Student: The target is the biopolymer transporter ExbD from the Bacteroidota/Chlorobiota group: MESTSEMQRGVENPDIIDLITPDPTSGEVVLLIIEERPWGSDKNQLVQFDEKLNRYLAYILDGFLGRQYPQYENTPVRIQIDCVDEPTDERSLRFLEGVGMVCEQNGIGFRVRTV

The starting binder is an antibody Fv: VH: QVQLVQSGAEVKKPGSSVKVSCKASGYPFPPFIIHWVRQAPGQGLEWIGYIALLNDVTEYNQKFKDKATITADESTNTAYMELSSLRSEDTAVYYCARFLANASYWGQGTLVTVSS VL: DIQMTQSPSTLSASVGDRVTITCSASSSVYLLHWYQQKPGKAPKLLIYTASKLQSGVPARFSGSGSGTEFTLTISSLQPDDFATYYCHQYRISYWTFGQGTKVEVK

A model of the two together, with the target as the first chain:
Amino acid sequence: MESTSEMQRGVENPDIIDLITPDPTSGEVVLLIIEERPWGSDKNQLVQFDEKLNRYLAYILDGFLGRQYPQYENTPVRIQIDCVDEPTDERSLRFLEGVGMVCEQNGIGFRVRTV
Amino acid sequence: QVQLVQSGAEVKKPGSSVKVSCKASGYPFPPFIIHWVRQAPGQGLEWIGYIALLNDVTEYNQKFKDKATITADESTNTAYMELSSLRSEDTAVYYCARFLANASYWGQGTLVTVSS
Amino acid sequence: DIQMTQSPSTLSASVGDRVTITCSASSSVYLLHWYQQKPGKAPKLLIYTASKLQSGVPARFSGSGSGTEFTLTISSLQPDDFATYYCHQYRISYWTFGQGTKVEVK
């Protein structure tokens, strides 16, 4: 019935988990958020991040991750943002600090990596 | 810890306007997005809209687009909501609220009473 | 625009009763939260993401459901639980609340 189409990944699409991959070095399963826009370049960026992160947290905390991937049911989880430049503006930095605290309160790892 | 403190109760005449403030505090994590919610006496919660304090990005519930104007002063971490052409059915408690990831913060509410 | 319908609108119950409140959405909802509100007070978050209890919320509260049907349960009603309960969905810059369920003394 419905033809398959590729879902656009990235922060602007809160309906998908961009990538799920194990990290054998840390033993975590990584739920990756892809941000290809420079920090501060889009007025909607932080609102979109808020929605995307709520989606990721729900996926982890409601147990959907463990049901969809039983091999990860007892695996520690990290949320990671892969971005094209380092966040240097005060607002992005404060937002990311808040996210890190929420992740920590829920036993979820958090990392921002520039690629 | 994040706190949202709203301006005090208002009594207004029909046809006038009112501006409610909502000041965010609790660095280093001030809310970047402030939502406004209305609750008429004995009624449920209705979402009015939001503002992102960063850059004036706003969204409104279509029901309130001609009634409410949401603004902000980033330098004071304060959001404002102005209600225009007040009528008696605009009598309600107005809340500001924030949701970051899975955390919810609400102001104490501002009662706006519209009576002749 | 997603519509949220709670059932029942009003519920009379006694201390010790099991209370069940449902929330139905007009389309799929992923970020669904439950709030408790007492007169003169702001809403208080009880359950986030359908089933996760907020810190400090008693274990007698539980949530379940996914997609379009969600349930809040109070396993043994306590005097402090007489209040109004709201479901809340959050999707792409819009909040939608159910109309509320008032739980009152029988």
């Amino acid at each position: 019935m419905e033809s398959t189409s590729e879902m656009q990944r990235g922060v602007e699409n809160p309906d998908i988990i961009d990538l799920i991959t194990p990290d054998p070095t840390s033993g975590e399963v990584v739920l990756l958020i892809i941000e290809e826009r420079p920090w501060g370049s889009d007025k909607n960026q932080l609102v979109q991040f808020d929605e995307k992160l709520n989606r990721y947290l729900a996926y982890i905390l409601d147990g959907f991750l463990g049901r969809q991937y039983p091999q990860y049911e007892n695996t520690p989880v990290r949320i990671q943002i892969d971005c094209v430049d380092e966040p240097t503006d005060e607002r992005s930095l404060r937002f990311l600090e808040g996210v890190g605290m929420v992740c920590e309160q829920n036993g979820i790892g958090f990392r921002v990596r520039t690629v | 810890q994040v706190q949202l403190v709203q301006s005090g109760a208002e009594v207004k005449k029909p046809g006038s306007s009112v501006k409610v403030s909502c000041k965010a505090s609790g660095y280093p994590f001030p809310p970047f997005i402030i939502h406004w919610v209305r609750q008429a006496p004995g009624q449920g919660l209705e979402w009015i809209g939001y503002i992102a304090l960063l850059n004036d990005v706003t969204e409104y519930n279509q029901k309130f687009k001609d009634k409410a104007t949401i603004t902000a002063d980033e330098s004071t971490n304060t959001a404002y909501m102005e209600l225009s052409s007040l009528r008696s059915e605009d009598t309600a408690v107005y809340y500001c609220a924030r949701f970051l990831a899975n955390a919810s913060y609400w102001g104490q509410g501002t009662l706006v009473t519209v009576s002749s | 625009d997603i519509q949220m319908t709670q059932s029942p609108s009003t519920l009379s119950a006694s201390v010790g009763d099991r209370v069940t409140i449902t929330c139905s959405a007009s389309s799929s909802v992923y970020l669904l939260h439950w709030y408790q509100q007492k007169p003169g007070k702001a809403p208080k978050l009880l359950i986030y993401t359908a089933s996760k209890l907020q810190s400090g919320v008693p274990a007698r509260f539980s949530g379940s459901g996914s997609g379009t049907e969600f349930t809040l349960t109070i396993s043994s009603l306590q005097p402090d639980d007489f209040a109004t309960y709201y479901c809340h969905q959050y999707r792409i810059s819009y909040w939608t609340f159910g109309q509320g369920t008032k739980v009152e003394v029988k």

How does it sit?

Tutor: All structures and outcomes here are model predictions, not experimental results. Numbering is sequential along the heavy chain (HC), light chain (LC) and target.

The antibody covers a largely helical surface. HC I33 and Y50 meet target V47, HC F29 and F32 lie along target R94 to M101, and the HC A101 backbone hydrogen-bonds to target N54. Salt bridges join HC E74 to target R91 and LC R91 to target D15. This design is our reference until a candidate improves on it.

Student: What about L to K at HC position 54 with R to G at LC position 91?

Tutor: HC L54 rests against target R91, and LC R91 pairs with target D15. Predicted affinity falls sharply, and no reliable binding arrangement emerges. Charge repulsion or the missing salt bridge could be responsible.

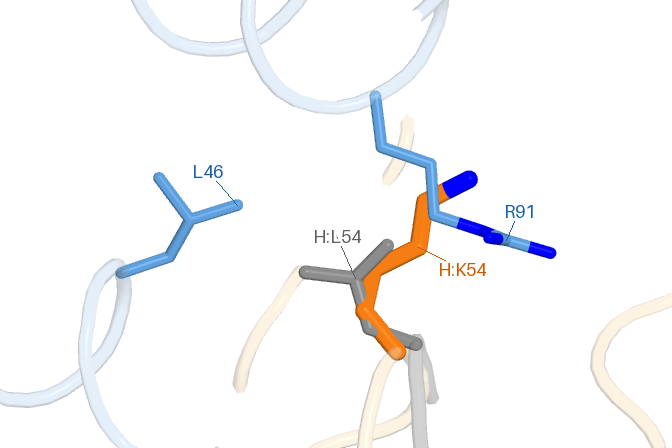
L to K at HC position 54, overlaid on the reference pose near target L46 and R91, with the old side chain gray, the new orange and target residues blue. Only one of the repeated predictions is pictured each time, with dashes for its possible hydrogen bonds; only those that persist from model to model count as bonds in the text.

Student: And I to N at HC position 33?

Tutor: The isoleucine touches target V47 and D50. The calculation strongly disfavors this mutation and cannot place the antibody with confidence. Polar asparagine is probably a poor cover for the valine.

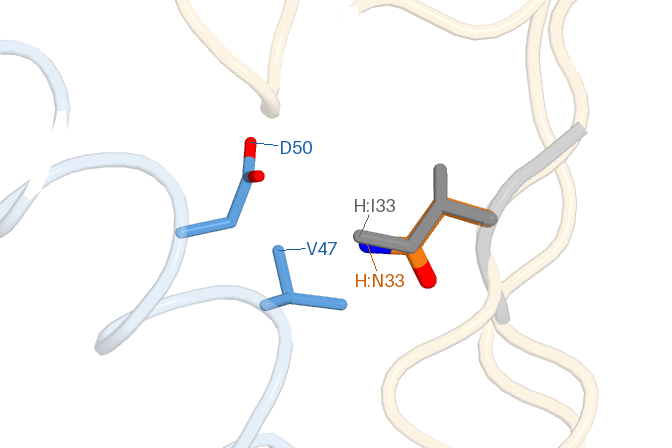
I to N at HC position 33, overlaid on the reference pose beside target V47 and D50.

Student: What does Y to L at HC position 50 do?

Tutor: The tyrosine also leans on target V47. The predicted effect is strongly negative, leaving the binding mode uncertain. Leucine may lack the ring's reach.

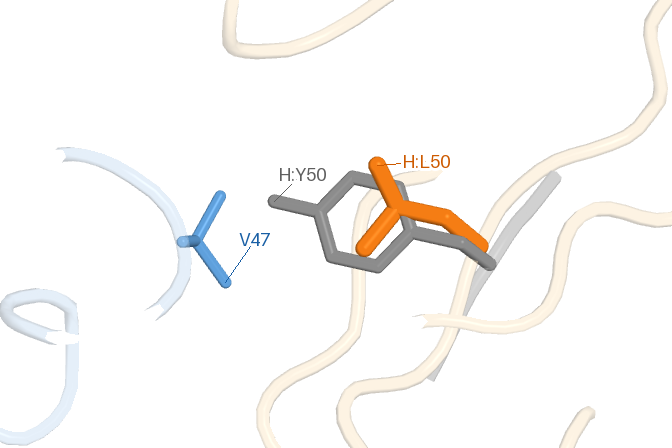
Y to L at HC position 50, with target V47.

Student: How about L to F at HC position 100?

Tutor: The leucine only grazes target D50 and V102. Predicted affinity rises, making this candidate the reference. Phenylalanine settles against target D50, N54, L57 and V102, apparently filling space between the helices well enough to outweigh a lost hydrogen bond from LC Y90 to target D50.

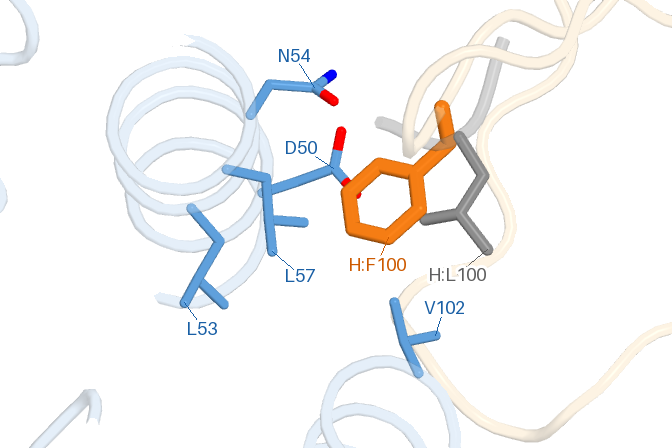
L to F at HC position 100, with the old binder overlaid on the new pose, among target D50, L53, N54, L57 and V102.

Student: And L to I at HC position 53?

Tutor: That leucine has no consistent target partner. Predicted affinity is essentially unchanged, so the reference stays. Isoleucine finds no partner either, which likely explains the indifference.

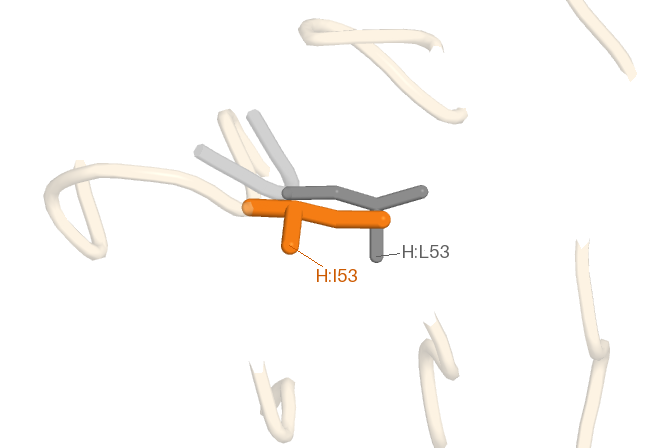
L to I at HC position 53, with no target residue near enough to show.

Student: What happens with L to W at HC position 54?

Tutor: In the reference, this leucine makes a backbone hydrogen bond to target R91. The mutation is expected to enhance affinity and is carried forward. Tryptophan keeps the bond and spreads over target L46, V47 and R91, suggesting that its broad ring suits this hydrophobic patch and the arginine's stem.

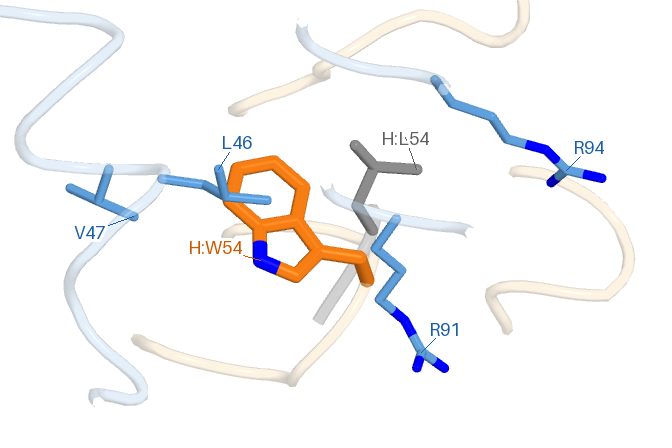
L to W at HC position 54, with target L46, V47, R91 and R94.

Student: What about V to E at HC position 57 with I to K at LC position 92?

Tutor: HC V57 touches target K43, while LC I92 meets target V47 and E51. Predicted affinity falls steeply. The glutamate lies against target V47, and the lysine keeps target E51 but loses V47. Neither gains a salt bridge. Charge around that valine may be costly, though the two mutations cannot be separated.

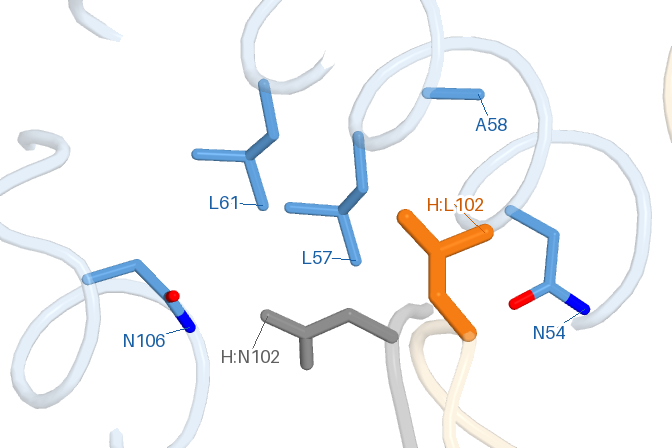
N to L at HC position 102.

Student: Taking the candidates in their proper order, N to L at HC position 102 comes just before that pair, on the same reference. How does it fare?

Tutor: The asparagine touches target L61 and hydrogen-bonds to target N106. The predicted effect is about neutral, and the mutation is not kept. Leucine instead meets target N54, L57 and A58, with a backbone hydrogen bond to N54, plausibly an even trade.

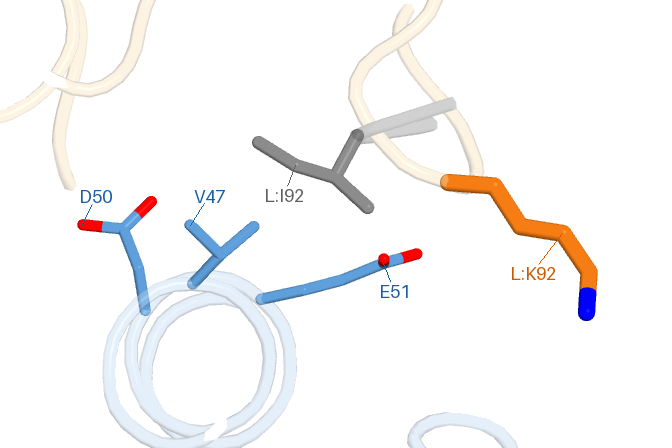
I to K at LC position 92, with target V47, D50 and E51.

Student: What if we go back, F to L at HC position 100?

Tutor: The ring now contacts target D50, L53, N54, L57 and V102. Reversion is strongly disfavored by the calculation. Leucine retains only target V102, supporting the idea that this space needs filling.

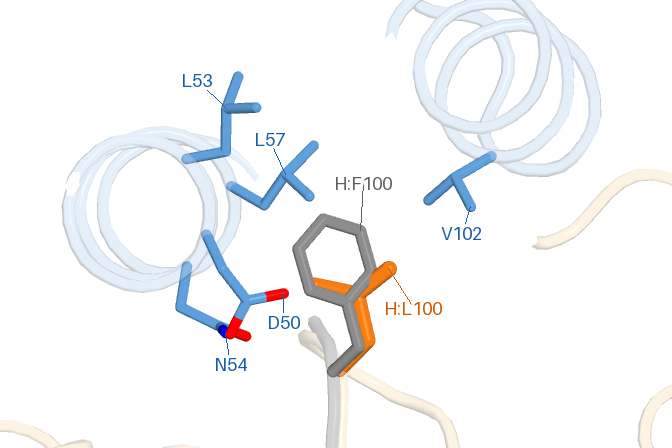
F to L at HC position 100, with target D50, L53, N54, L57 and V102.

Student: And Y to W at LC position 90?

Tutor: The tyrosine brushes target D50 and N54. This mutation is expected to reduce affinity greatly. Tryptophan presses on target N54, but HC F100 loses target L53 and L57, and HC A101 also loses L57. The larger ring may displace that HC loop.

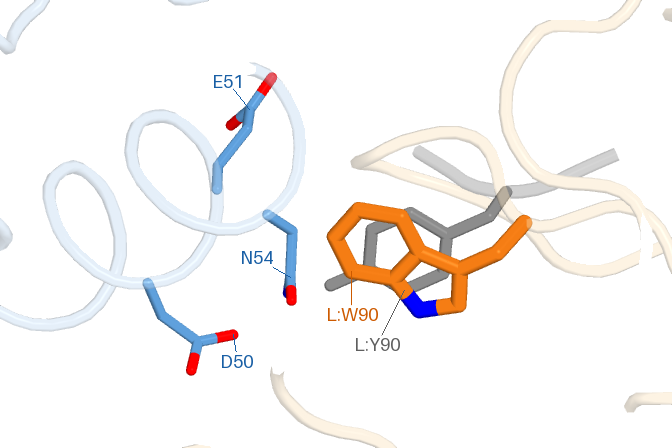
Y to W at LC position 90, with target D50, E51 and N54.

Student: How about W to R at HC position 54 with V to S at HC position 57?

Tutor: The tryptophan covers target L46, V47 and R91, and the valine meets target K43. The predicted effect is strongly negative. Arginine retains only the like-charged target R91, and serine scarcely reaches target K43. Lost hydrophobic contact at either position could contribute.

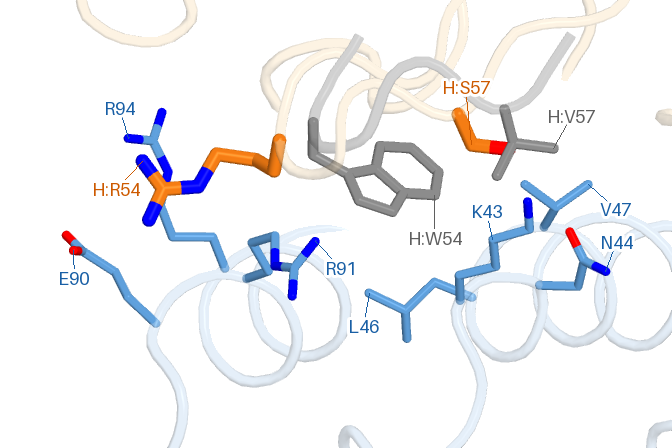
W to R at HC position 54 and V to S at HC position 57, near target K43, L46, V47 and R91.

Student: What does F to Y at HC position 100 do?

Tutor: The phenylalanine sits among target D50, L53, N54, L57 and V102. Predicted affinity falls a long way. Tyrosine touches target D50, F95 and V102, giving up the others. Its hydroxyl probably fits this largely nonpolar space badly and shifts the ring.

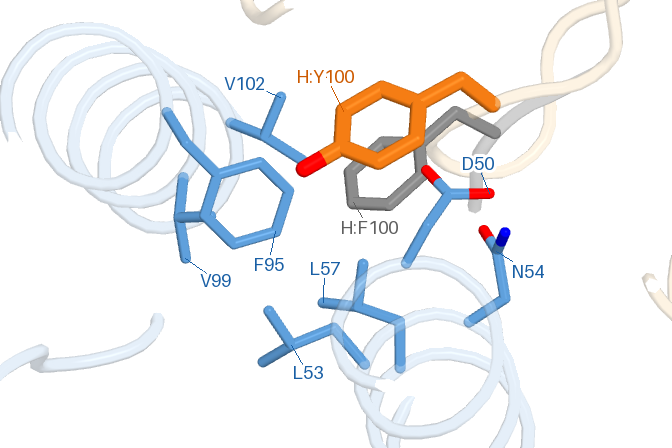
F to Y at HC position 100, near target D50, L53, L57, F95 and V102.

Student: And W to Q at HC position 54 with Y to L at LC position 90?

Tutor: HC W54 spans target L46, V47 and R91, while LC Y90 skims target D50 and N54. The calculation disfavors this candidate. Glutamine holds only target R91, and leucine has no lasting contact. Losing either ring could account for it.

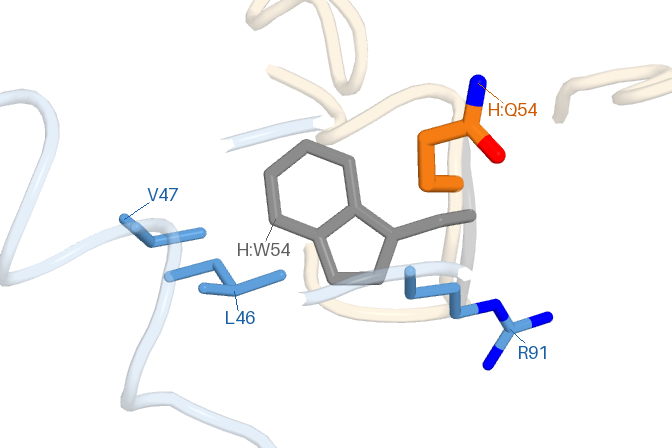
W to Q at HC position 54, with target L46, V47 and R91.

Student: What about F to M at HC position 29 with T to R at LC position 49?

Tutor: Here HC F29 just reaches target R94, and LC T49 contacts target A58 and D62. The pair is expected to reduce affinity. Methionine grazes target G98, while arginine keeps both partners and adds a salt bridge to target D62. These contacts do not explain the decline.

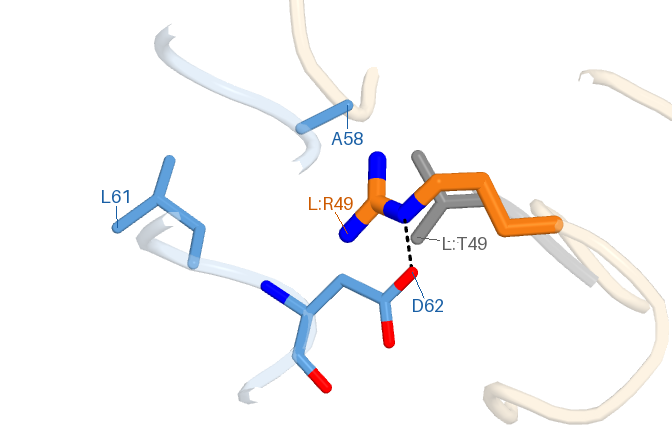
T to R at LC position 49, with target A58, L61 and D62.

Student: And Y to M at LC position 30 with L to I at LC position 31?

Tutor: The tyrosine lies against target D15, and the leucine lightly touches target N54 and A58. This candidate is favored by the calculation and becomes the reference. Methionine meets target R55, and isoleucine fits against target N54, R55 and A58. Closer packing along the helix seems the reason, though neither mutation can be credited alone.

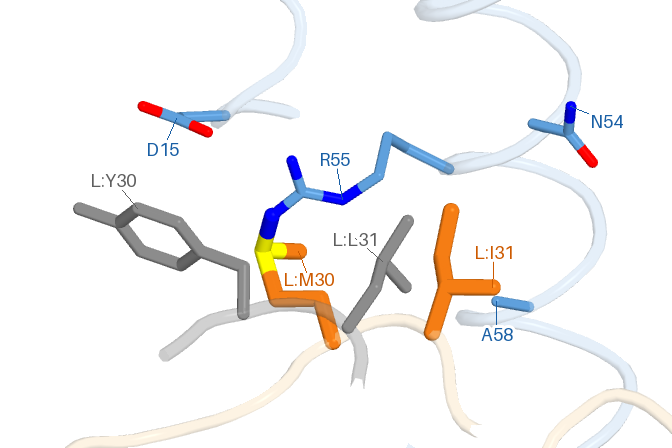
Y to M at LC position 30 and L to I at LC position 31, with target D15, N54, R55 and A58.

Student: What happens with Y to R at LC position 48?

Tutor: This framework tyrosine hydrogen-bonds to target N106. Predicted affinity falls sharply. Arginine forms a salt bridge with target D62 instead, while HC F100 loses target D50 and LC I31 loses target A58. The new pairing may pull the interface out of alignment.

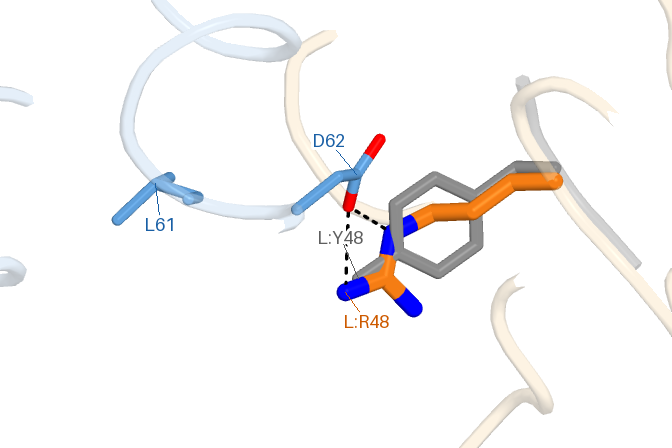
Y to R at LC position 48, with the old binder overlaid on the new pose, near target L61 and D62.

Student: Which design comes out best?

Tutor: It combines L to W at HC position 54, L to F at HC position 100, Y to M at LC position 30 and L to I at LC position 31: VH: QVQLVQSGAEVKKPGSSVKVSCKASGYPFPPFIIHWVRQAPGQGLEWIGYIALWNDVTEYNQKFKDKATITADESTNTAYMELSSLRSEDTAVYYCARFFANASYWGQGTLVTVSS VL: DIQMTQSPSTLSASVGDRVTITCSASSSVMILHWYQQKPGKAPKLLIYTASKLQSGVPARFSGSGSGTEFTLTISSLQPDDFATYYCHQYRISYWTFGQGTKVEVK

Its predicted affinity is far above the start's, and its interface is modelled with confidence.

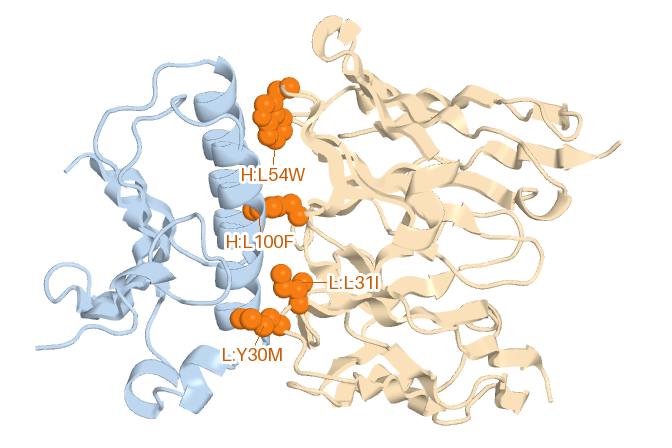
The final complex, with the target pale blue, the binder pale orange and the mutated side chains as orange spheres.

Student: So what does this target want from a binder?

Tutor: The predictions favor well-fitted hydrophobic side chains: phenylalanine at HC 100 against target L53, L57 and V102, and tryptophan at HC 54 over target L46, V47 and R91. They favor keeping HC I33, HC Y50, LC Y48 and LC Y90, and pairing LC M30 with I31 near target R55. Hydrogen bonds to target N54 and N106 and salt bridges to target D15, D50, E51 and R91 accompany this packing.

They disfavor polar or charged replacements around target V47, a smaller or hydroxyl-bearing side chain at HC 100, and extra bulk at LC 90. Neither candidate that gains a salt bridge to target D62 improves predicted affinity.